User: A valine on a strand of my target, a bacterial Wzt C-terminal domain-containing protein, sits where two loops of a nanobody meet it.

The target is: MQTIKPNVKAMLLCDMVITEKGTGKNSLIGIFESISVKQFPCIYGRMGVYINFTGALGKYTFRLELVDVEENVTIGVSTVSDFEVVDKLKTVNLVFILEGLKFNHPGRYEFRFFANDQICENKTFSVEKI

The starting nanobody is: EVQLVESGGGLVKPGGSLRLSCAASGFTFSNSGMAWFRQAPGKEREFVSAILKSGGPLYADSVKGRFTISRDNAKNSLYLQMNSLRAEDTAVYYCARLLEINGFVLFDRVDYWGQGTLVTVSS

This is the structural model for those sequences.
């Protein structure tokens, strides 16, 4: 069964996502490309990952992986199963709220977004010691 | 009280196979993400494989195609079929219940560990 790979239009990391009740509008607070941390290991309290895509049609399992790029190890994963897209022209927004992430060292980290096990987009960020 | 008890470790020649089992109790097994980790002598504990509540399995690159994780929710058991074993697979293997927050399963913040079972692959 063939599936269409979504066209990701935005993948953004932020401190917080606020979704307006009634309208469904998302506000992304504190968009970042890096995190500053005083000591390691660090339990990072909360962050958001916002993903916006078009061009999907059919049934999807979406997966978001967080990878420590320098050690080439997966830190965590989230899955959204049985997601139906009925109109490929319609924009889809996915919001992931992540808590309690552990960063063992400074360096480069990467979120990887998959649709039906096919990589669609990635977002690299740095964790820096201050 | 959560308990995870591994079994099936032992001595095996390179190219051989072993099947590890993990008996779980004290929680609703079907609602948890489960994993295998291993620790070779003198090295840090590393991720081997995970199976999510509703997802397909995940594997470390070093074991893809050789190891198969599975679960039996009726028996509250987690399994790891290890084929084509190599000397570098020698380690203590641990069953783990993964911590999950807001649907994000954390591989390096394990909720509960088993006591481990030793696998030795010797030429």
């Amino acid at each position: 069964m063939q599936t269409i790979k979504p066209n990701v239009k935005a993948m953004l990391l932020c401190d917080m996502v606020i979704t307006e009740k009634g309208t469904g509008k998302n506000s992304l607070i504190g968009i970042f490309e890096s995190i500053s941390v005083k000591q390691f290991p660090c339990i990072y309290g909360r962050m958001g990952v916002y993903i916006n895509f078009t061009g999907a049609l059919g049934k999807y399992t979406f997966r978001l992986e967080l990878v420590d790029v320098e050690e080439n190890v997966t830190i965590g994963v989230s899955t959204v199963s049985d997601f139906e897209v009925v109109d490929k022209l319609k924009t889809v927004n996915l919001v992931f709220i992540l808590e309690g992430l552990k960063f063992n060292h400074p360096g480069r980290y990467e979120f990887r977004f998959f649709a039906n096990d096919q990589i669609c987009e990635n977002k690299t960020f740095s964790v820096e010691k201050i | 009280e959560v308990q995870l008890v591994e079994s099936g470790g032992g001595l095996v020649k390179p190219g051989g196979s072993l099947r590890l089992s993990c008996a779980a109790s004290g929680f609703t097994f079907s609602n948890s993400g489960m994993a295998w980790f291993r620790q070779a002598p003198g090295k840090e504990r590393e991720f081997v494989s995970a199976i999510l509540k509703s997802g397909g399995p995940l594997y470390a690159d070093s074991v893809k195609g050789r190891f198969t994780i599975s679960r039996d929710n009726a028996k509250n058991s987690l399994y790891l079929q290890m084929n084509s074993l190599r000397a570098e697979d020698t380690a203590v293997y641990y069953c783990a219940r993964l911590l999950e927050i807001n649907g994000f399963v954390l591989f390096d913040r394990v909720d509960y560990w088993g006591q481990g079972t030793l696998v030795t692959v010797s030429s």

How should I read swaps in this binder?

Model: As predictions, since every structure and outcome here comes from computation rather than measurement. Numbering runs sequentially along each chain, not by an antibody scheme. Each step builds on the best design so far and is compared with it.

User: Is isoleucine in place of Arg109 predicted to be better, worse or a tie?

Model: Worse. This CDR3 arginine lies against target Ile43 and Lys102 and hydrogen-bonds to the Gly100 backbone. Isoleucine's side chain cannot make that bond, and the variant has no reliable pose.

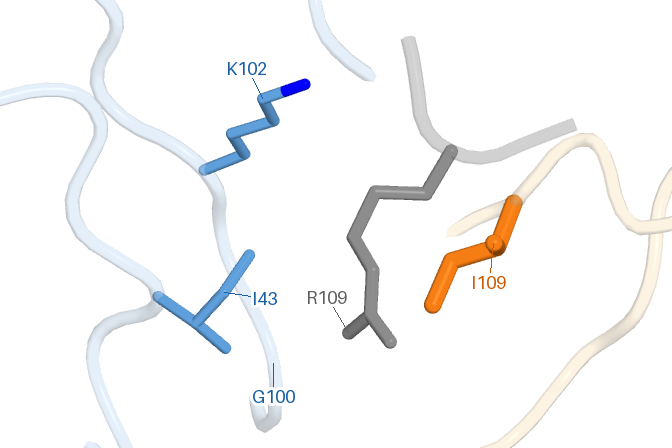
Isoleucine (orange) in place of Arg109 (gray), overlaid on the earlier pose, with target Ile43, Gly100 and Lys102 (blue). Only one of the repeated predictions is pictured each time, with dashes for its possible hydrogen bonds; some don't hold up in repeat predictions, and the text doesn't count them.

User: Would histidine in place of Leu106 bind more weakly or more strongly?

Model: Much more strongly, by prediction, so it is kept. The CDR3 leucine only grazes the target, whereas histidine hydrogen-bonds to the target's Glu99 backbone and rests on Gly100 and Leu101, probably anchoring the loop. Binder Asp108 also gains contact with target Lys102.

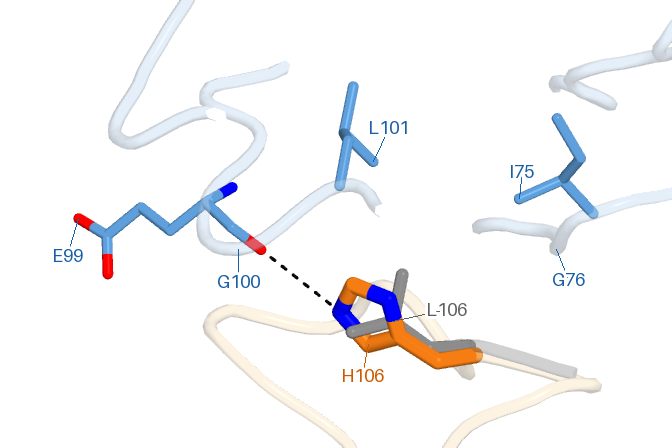
Histidine in place of Leu106, with target Glu99, Gly100 and Leu101.

User: Would lysine in place of Ser54, with leucine in place of Phe104, leave binding unaffected?

Model: No, predicted binding drops sharply. Ser54 in CDR2 hardly reaches the target, but Phe104 in CDR3 covers a largely hydrophobic patch including target Leu66, Val77, Leu98 and Leu101. Leucine may cover it poorly, though the pose is uncertain and either swap could contribute.

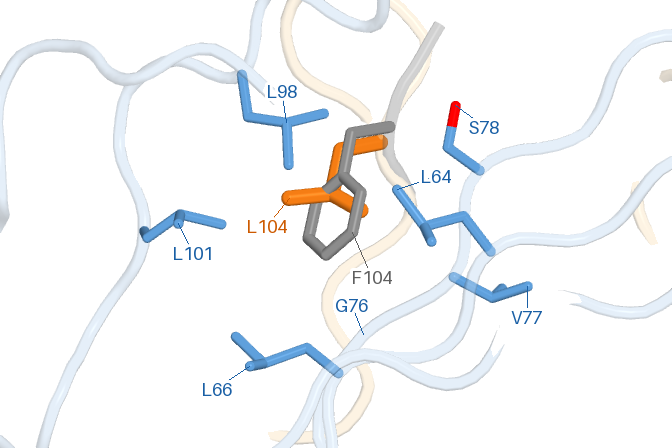
Leucine in place of Phe104, with target Leu66, Val77, Leu98 and Leu101.

User: Predict the effect of phenylalanine in place of Leu52 plus glutamine in place of Phe104.

Model: Probably far weaker engagement, with no dependable pose. Glutamine brings a polar amide to the hydrophobic patch, while a larger ring could disturb the contact between CDR2's Leu52 and target Val77.

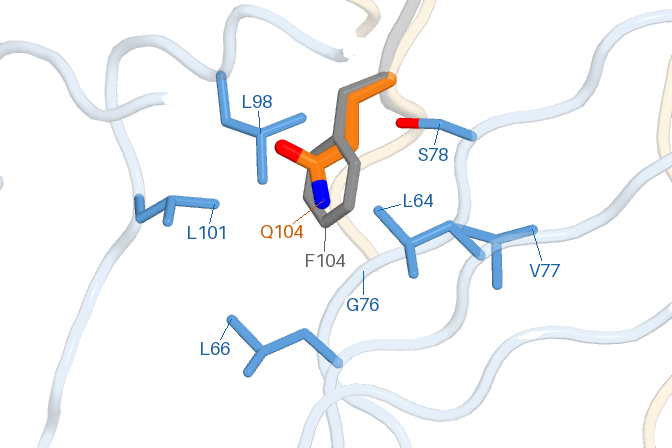
Glutamine in place of Phe104, with target Leu66, Val77, Leu98 and Leu101.

User: Does arginine in place of Asn102, with asparagine in place of Arg109, gain or lose predicted affinity?

Model: It is predicted to lose a great deal. Both original residues hydrogen-bond to the target backbone, at Ile97 and Gly100 respectively. Exchanging long and short side chains may spoil both bonds, but the new arrangement is unclear.

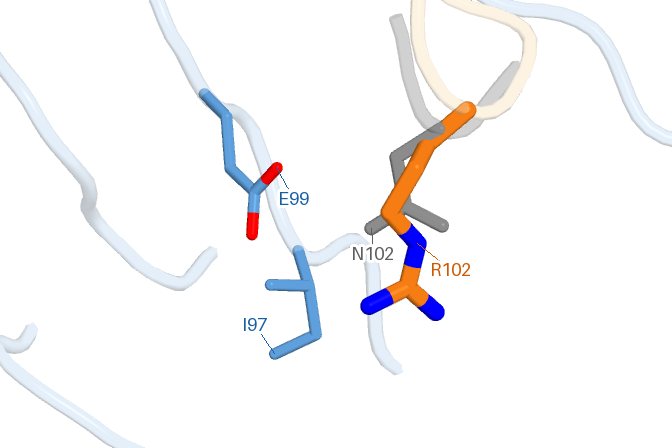
Arginine in place of Asn102, with target Ile97 and Glu99.

User: Could valine in place of Arg109 boost binding?

Model: No, modelled binding falls steeply. Valine still touches target Lys102 but loses Ile43 and the Gly100 bond, presumably for lack of reach. Binder Asp108 also leaves Lys102, although binder Leu58 picks up target Arg63.

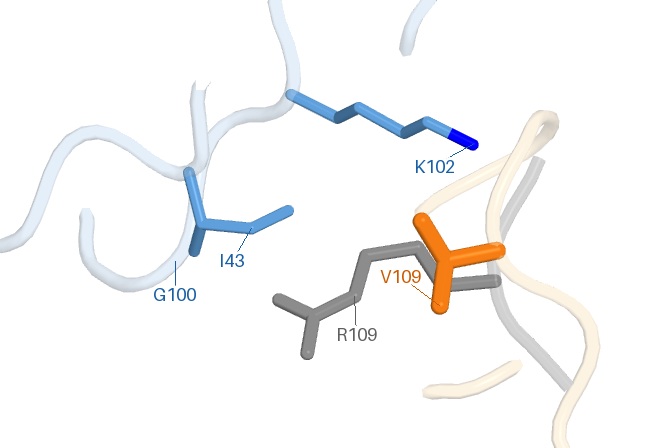
Valine in place of Arg109, with target Ile43, Gly100 and Lys102.

User: Better, worse or a tie for serine in place of Arg109?

Model: Far worse in the prediction. No trustworthy pose emerges, but serine seems too short to reproduce arginine's contacts, despite being able to hydrogen-bond.

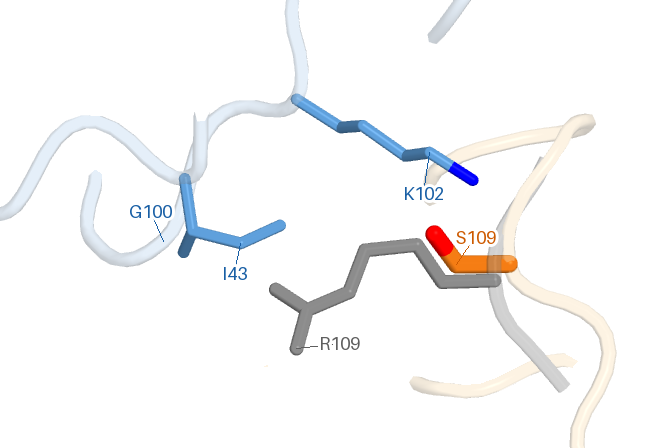
Serine in place of Arg109, with target Ile43, Gly100 and Lys102.

User: Would methionine in place of Val105, with aspartate in place of Arg109, weaken or strengthen binding?

Model: Weaker binding is expected. Methionine preserves the backbone-to-backbone bond with target Val77, but aspartate finds no lasting contact. Binder His106 and Asp108 also lose their packing against target Gly100 and Lys102, suggesting a looser loop.

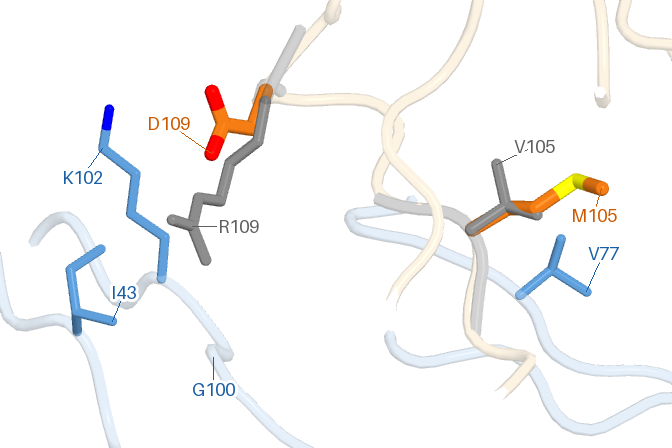
Methionine in place of Val105 and aspartate in place of Arg109, with target Ile43, Val77, Gly100 and Lys102.

User: Is binding unaffected by threonine in place of Leu58 plus alanine in place of Phe107?

Model: No, computed binding falls a long way, and the pose is doubtful. Leu58 has no stable contact here, whereas Phe107 in CDR3 lies along the target strand from Thr74 to Val77, pairing backbones with Ile75. Losing that ring is a plausible cause, though the swaps are not separated.

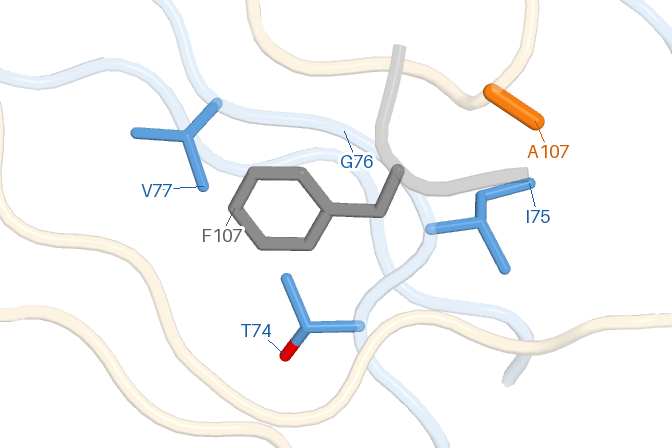
Alanine in place of Phe107, with target Thr74 through Val77.

User: What is predicted for alanine in place of Gly33 with asparagine in place of Asp108?

Model: Probably stronger engagement, and both carry forward. Asparagine keeps the packing against target Lys102 and adds a hydrogen bond to its backbone, perhaps because an amide can donate one where aspartate cannot. Position 33 in CDR1 makes no steady contact either way, but an indirect contribution remains possible.

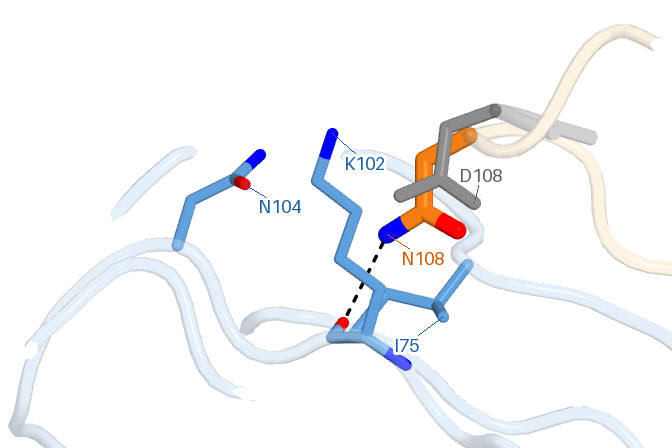
Asparagine in place of Asp108, with target Ile75, Lys102 and Asn104.

User: Does tryptophan in place of Val105, with isoleucine in place of Arg109, gain or lose affinity?

Model: It loses heavily in predicted affinity and cannot be placed reliably. The isoleucine swap already fares worse alone, and tryptophan's bulk might also disturb the backbone pairing with target Val77.

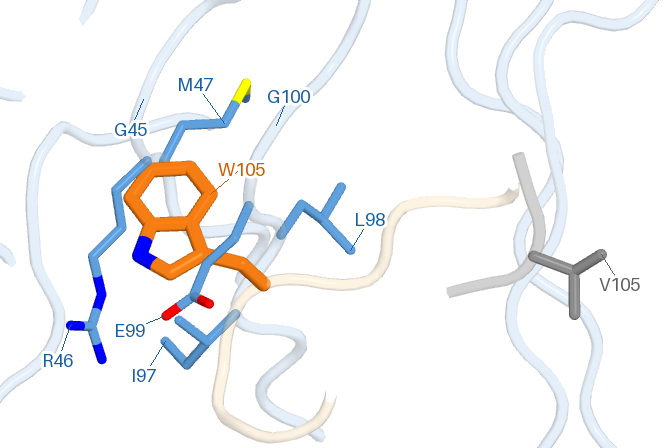
Tryptophan in place of Val105, overlaid on the earlier pose, with target Arg46, Met47 and Ile97 through Gly100.

User: Could aspartate in place of Asn31 improve binding?

Model: No, predicted binding stays about level, so Asn31 remains. Neither residue holds a target contact from this CDR1 position.

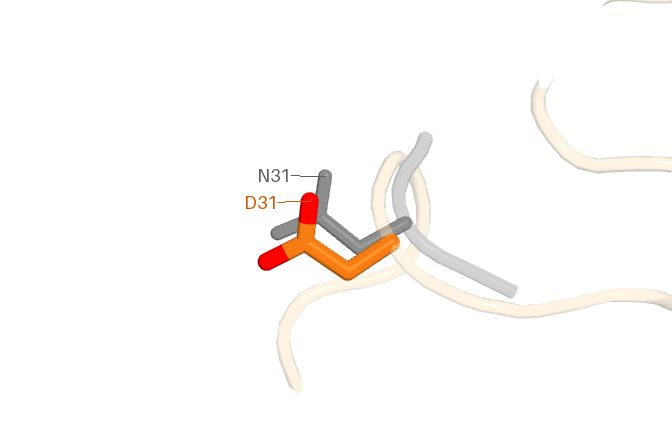
Aspartate in place of Asn31, with no target residue close enough to draw.

User: How does isoleucine in place of Phe104 rate: better, worse or a tie?

Model: Worse, as modelled. Isoleucine retains target Ser78 and Leu98 but loses Leu66, Gly76, Val77 and Leu101. Binder Ile101 and Phe107 also lose target Glu99 and Gly76, respectively. Hydrophobicity alone apparently cannot replace the broad ring.

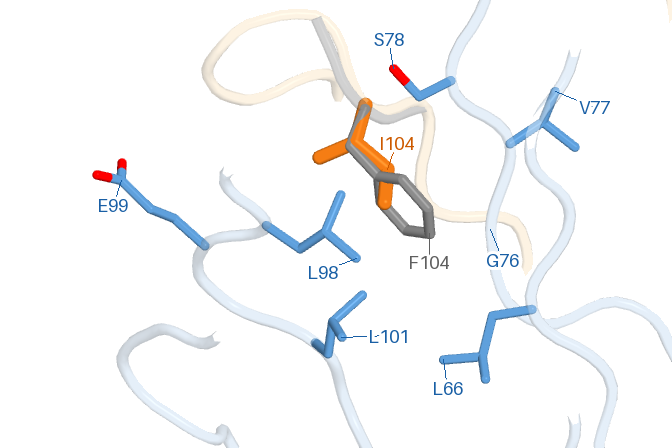
Isoleucine in place of Phe104, with target Leu66, Ser78, Leu98 and Leu101.

User: Weaker or stronger with asparagine in place of Phe107 and leucine in place of Arg109?

Model: Much weaker, the prediction says, without a settled pose. One swap removes the ring lying along the target strand, and the other removes the group bonding to target Gly100. Both may matter.

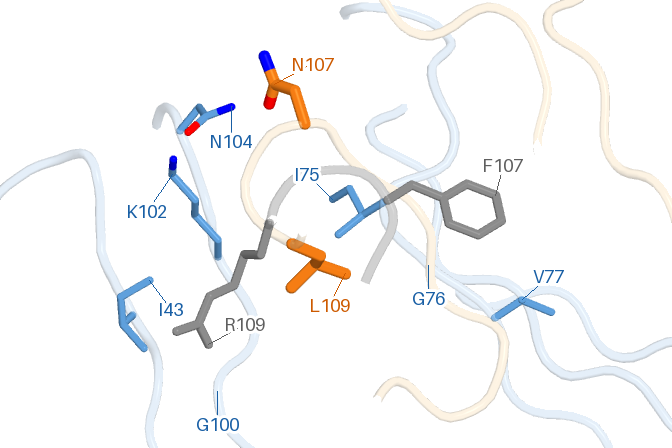
Asparagine in place of Phe107 and leucine in place of Arg109, overlaid on the earlier pose, with target Ile43, Ile75, Val77 and Gly100.

User: Would asparagine in place of His106, with methionine in place of Asn108, leave binding as it is?

Model: No, a large drop is predicted. The replaced residues bond to the target backbone at Glu99 and Lys102. Asparagine may lack histidine's reach, and methionine's side chain has no donor, though the uncertain pose leaves this an inference.

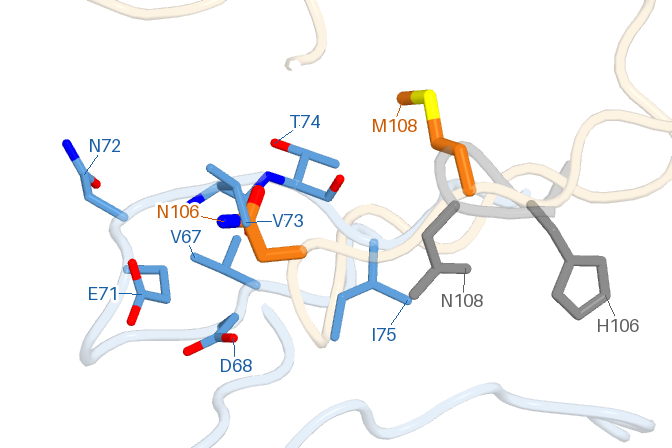
Asparagine in place of His106 and methionine in place of Asn108, overlaid on the earlier pose, with target Glu71 through Ile75.

User: Predict the effect of valine in place of Arg109, now alongside Ala33 and Asn108.

Model: Weaker engagement is expected, though the loss is less severe than before. Valine again keeps only target Lys102, giving up Ile43 and the Gly100 bond.

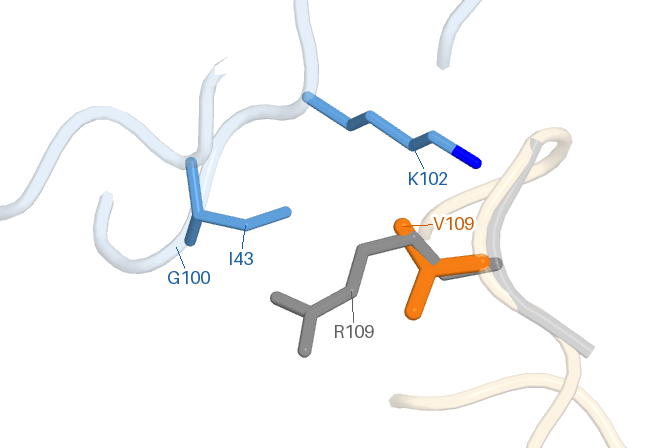
Valine in place of Arg109, with target Ile43, Gly100 and Lys102.

User: Does phenylalanine in place of Leu58 gain or lose affinity?

Model: It gains predicted affinity and becomes the best design so far. The CDR2 leucine merely brushes target Arg63 and Glu65, whereas phenylalanine settles against Arg63 and Val77. The larger ring seems to bridge the gap.

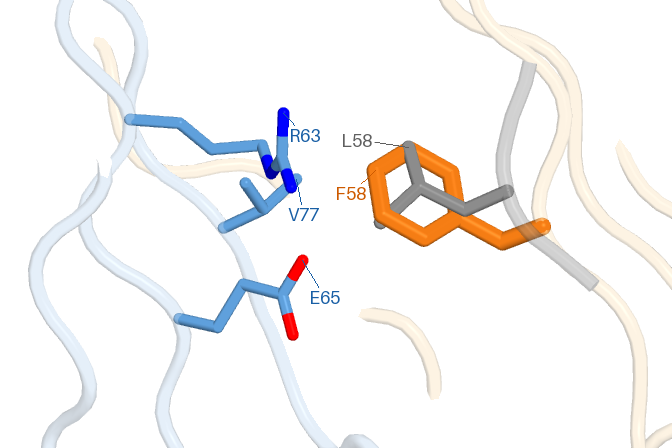
Phenylalanine in place of Leu58, with target Arg63, Glu65 and Val77.

User: Could tyrosine in place of Phe58 boost binding?

Model: No, computed binding is about the same, so Phe58 stays. Tyrosine hydrogen-bonds to target Arg63 and Glu65, while its packing shifts from Arg63 and Val77 to Glu65 and Thr74. The new bonds may only repay the lost packing and the cost of displacing water.

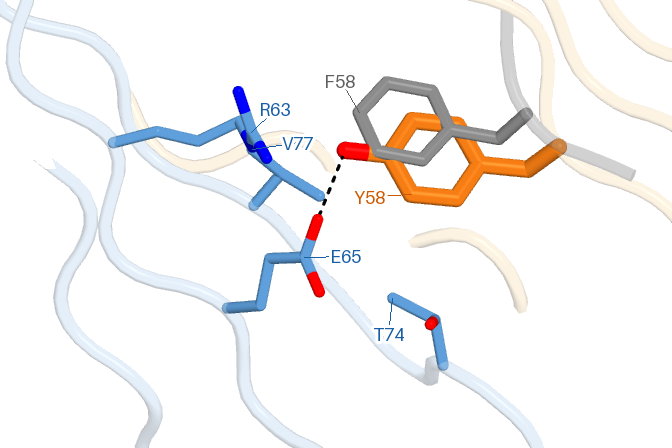
Tyrosine in place of Phe58, with target Arg63, Glu65, Thr74 and Val77.

User: Which design is best overall?

Model: The one carrying Ala33, Phe58, His106 and Asn108: EVQLVESGGGLVKPGGSLRLSCAASGFTFSNSAMAWFRQAPGKEREFVSAILKSGGPFYADSVKGRFTISRDNAKNSLYLQMNSLRAEDTAVYYCARLLEINGFVHFNRVDYWGQGTLVTVSS

It is predicted to bind far better than the start, with a confidently modelled interface that also includes a hydrogen bond from framework Asp61 to target Asn72.

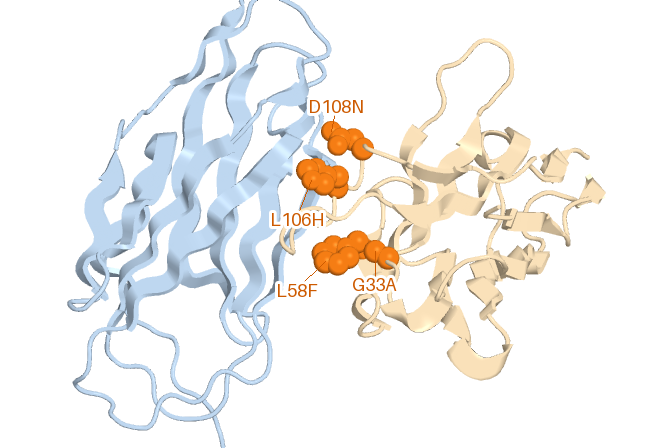
The final complex, with the target pale blue, the binder pale orange and side chains that differ from the start as orange spheres.

User: What does this target want from a binder?

Model: The predictions favor a CDR3 that pairs its backbone with the target strand at Ile75 and Val77 and covers the nearby surface with aromatic rings, at binder Phe104 and Phe107. They also favor side chains that reach the target backbone: binder His106 to Glu99, Arg109 to Gly100 and, less clearly isolated, Asn108 to Lys102. In CDR2, position 58 suits phenylalanine or tyrosine about equally.

They argue against giving up either CDR3 phenylalanine, with the cleanest evidence at 104, and against shortening Arg109, since every variant without that arginine fares worse, whether its replacement is hydrophobic, polar or acidic.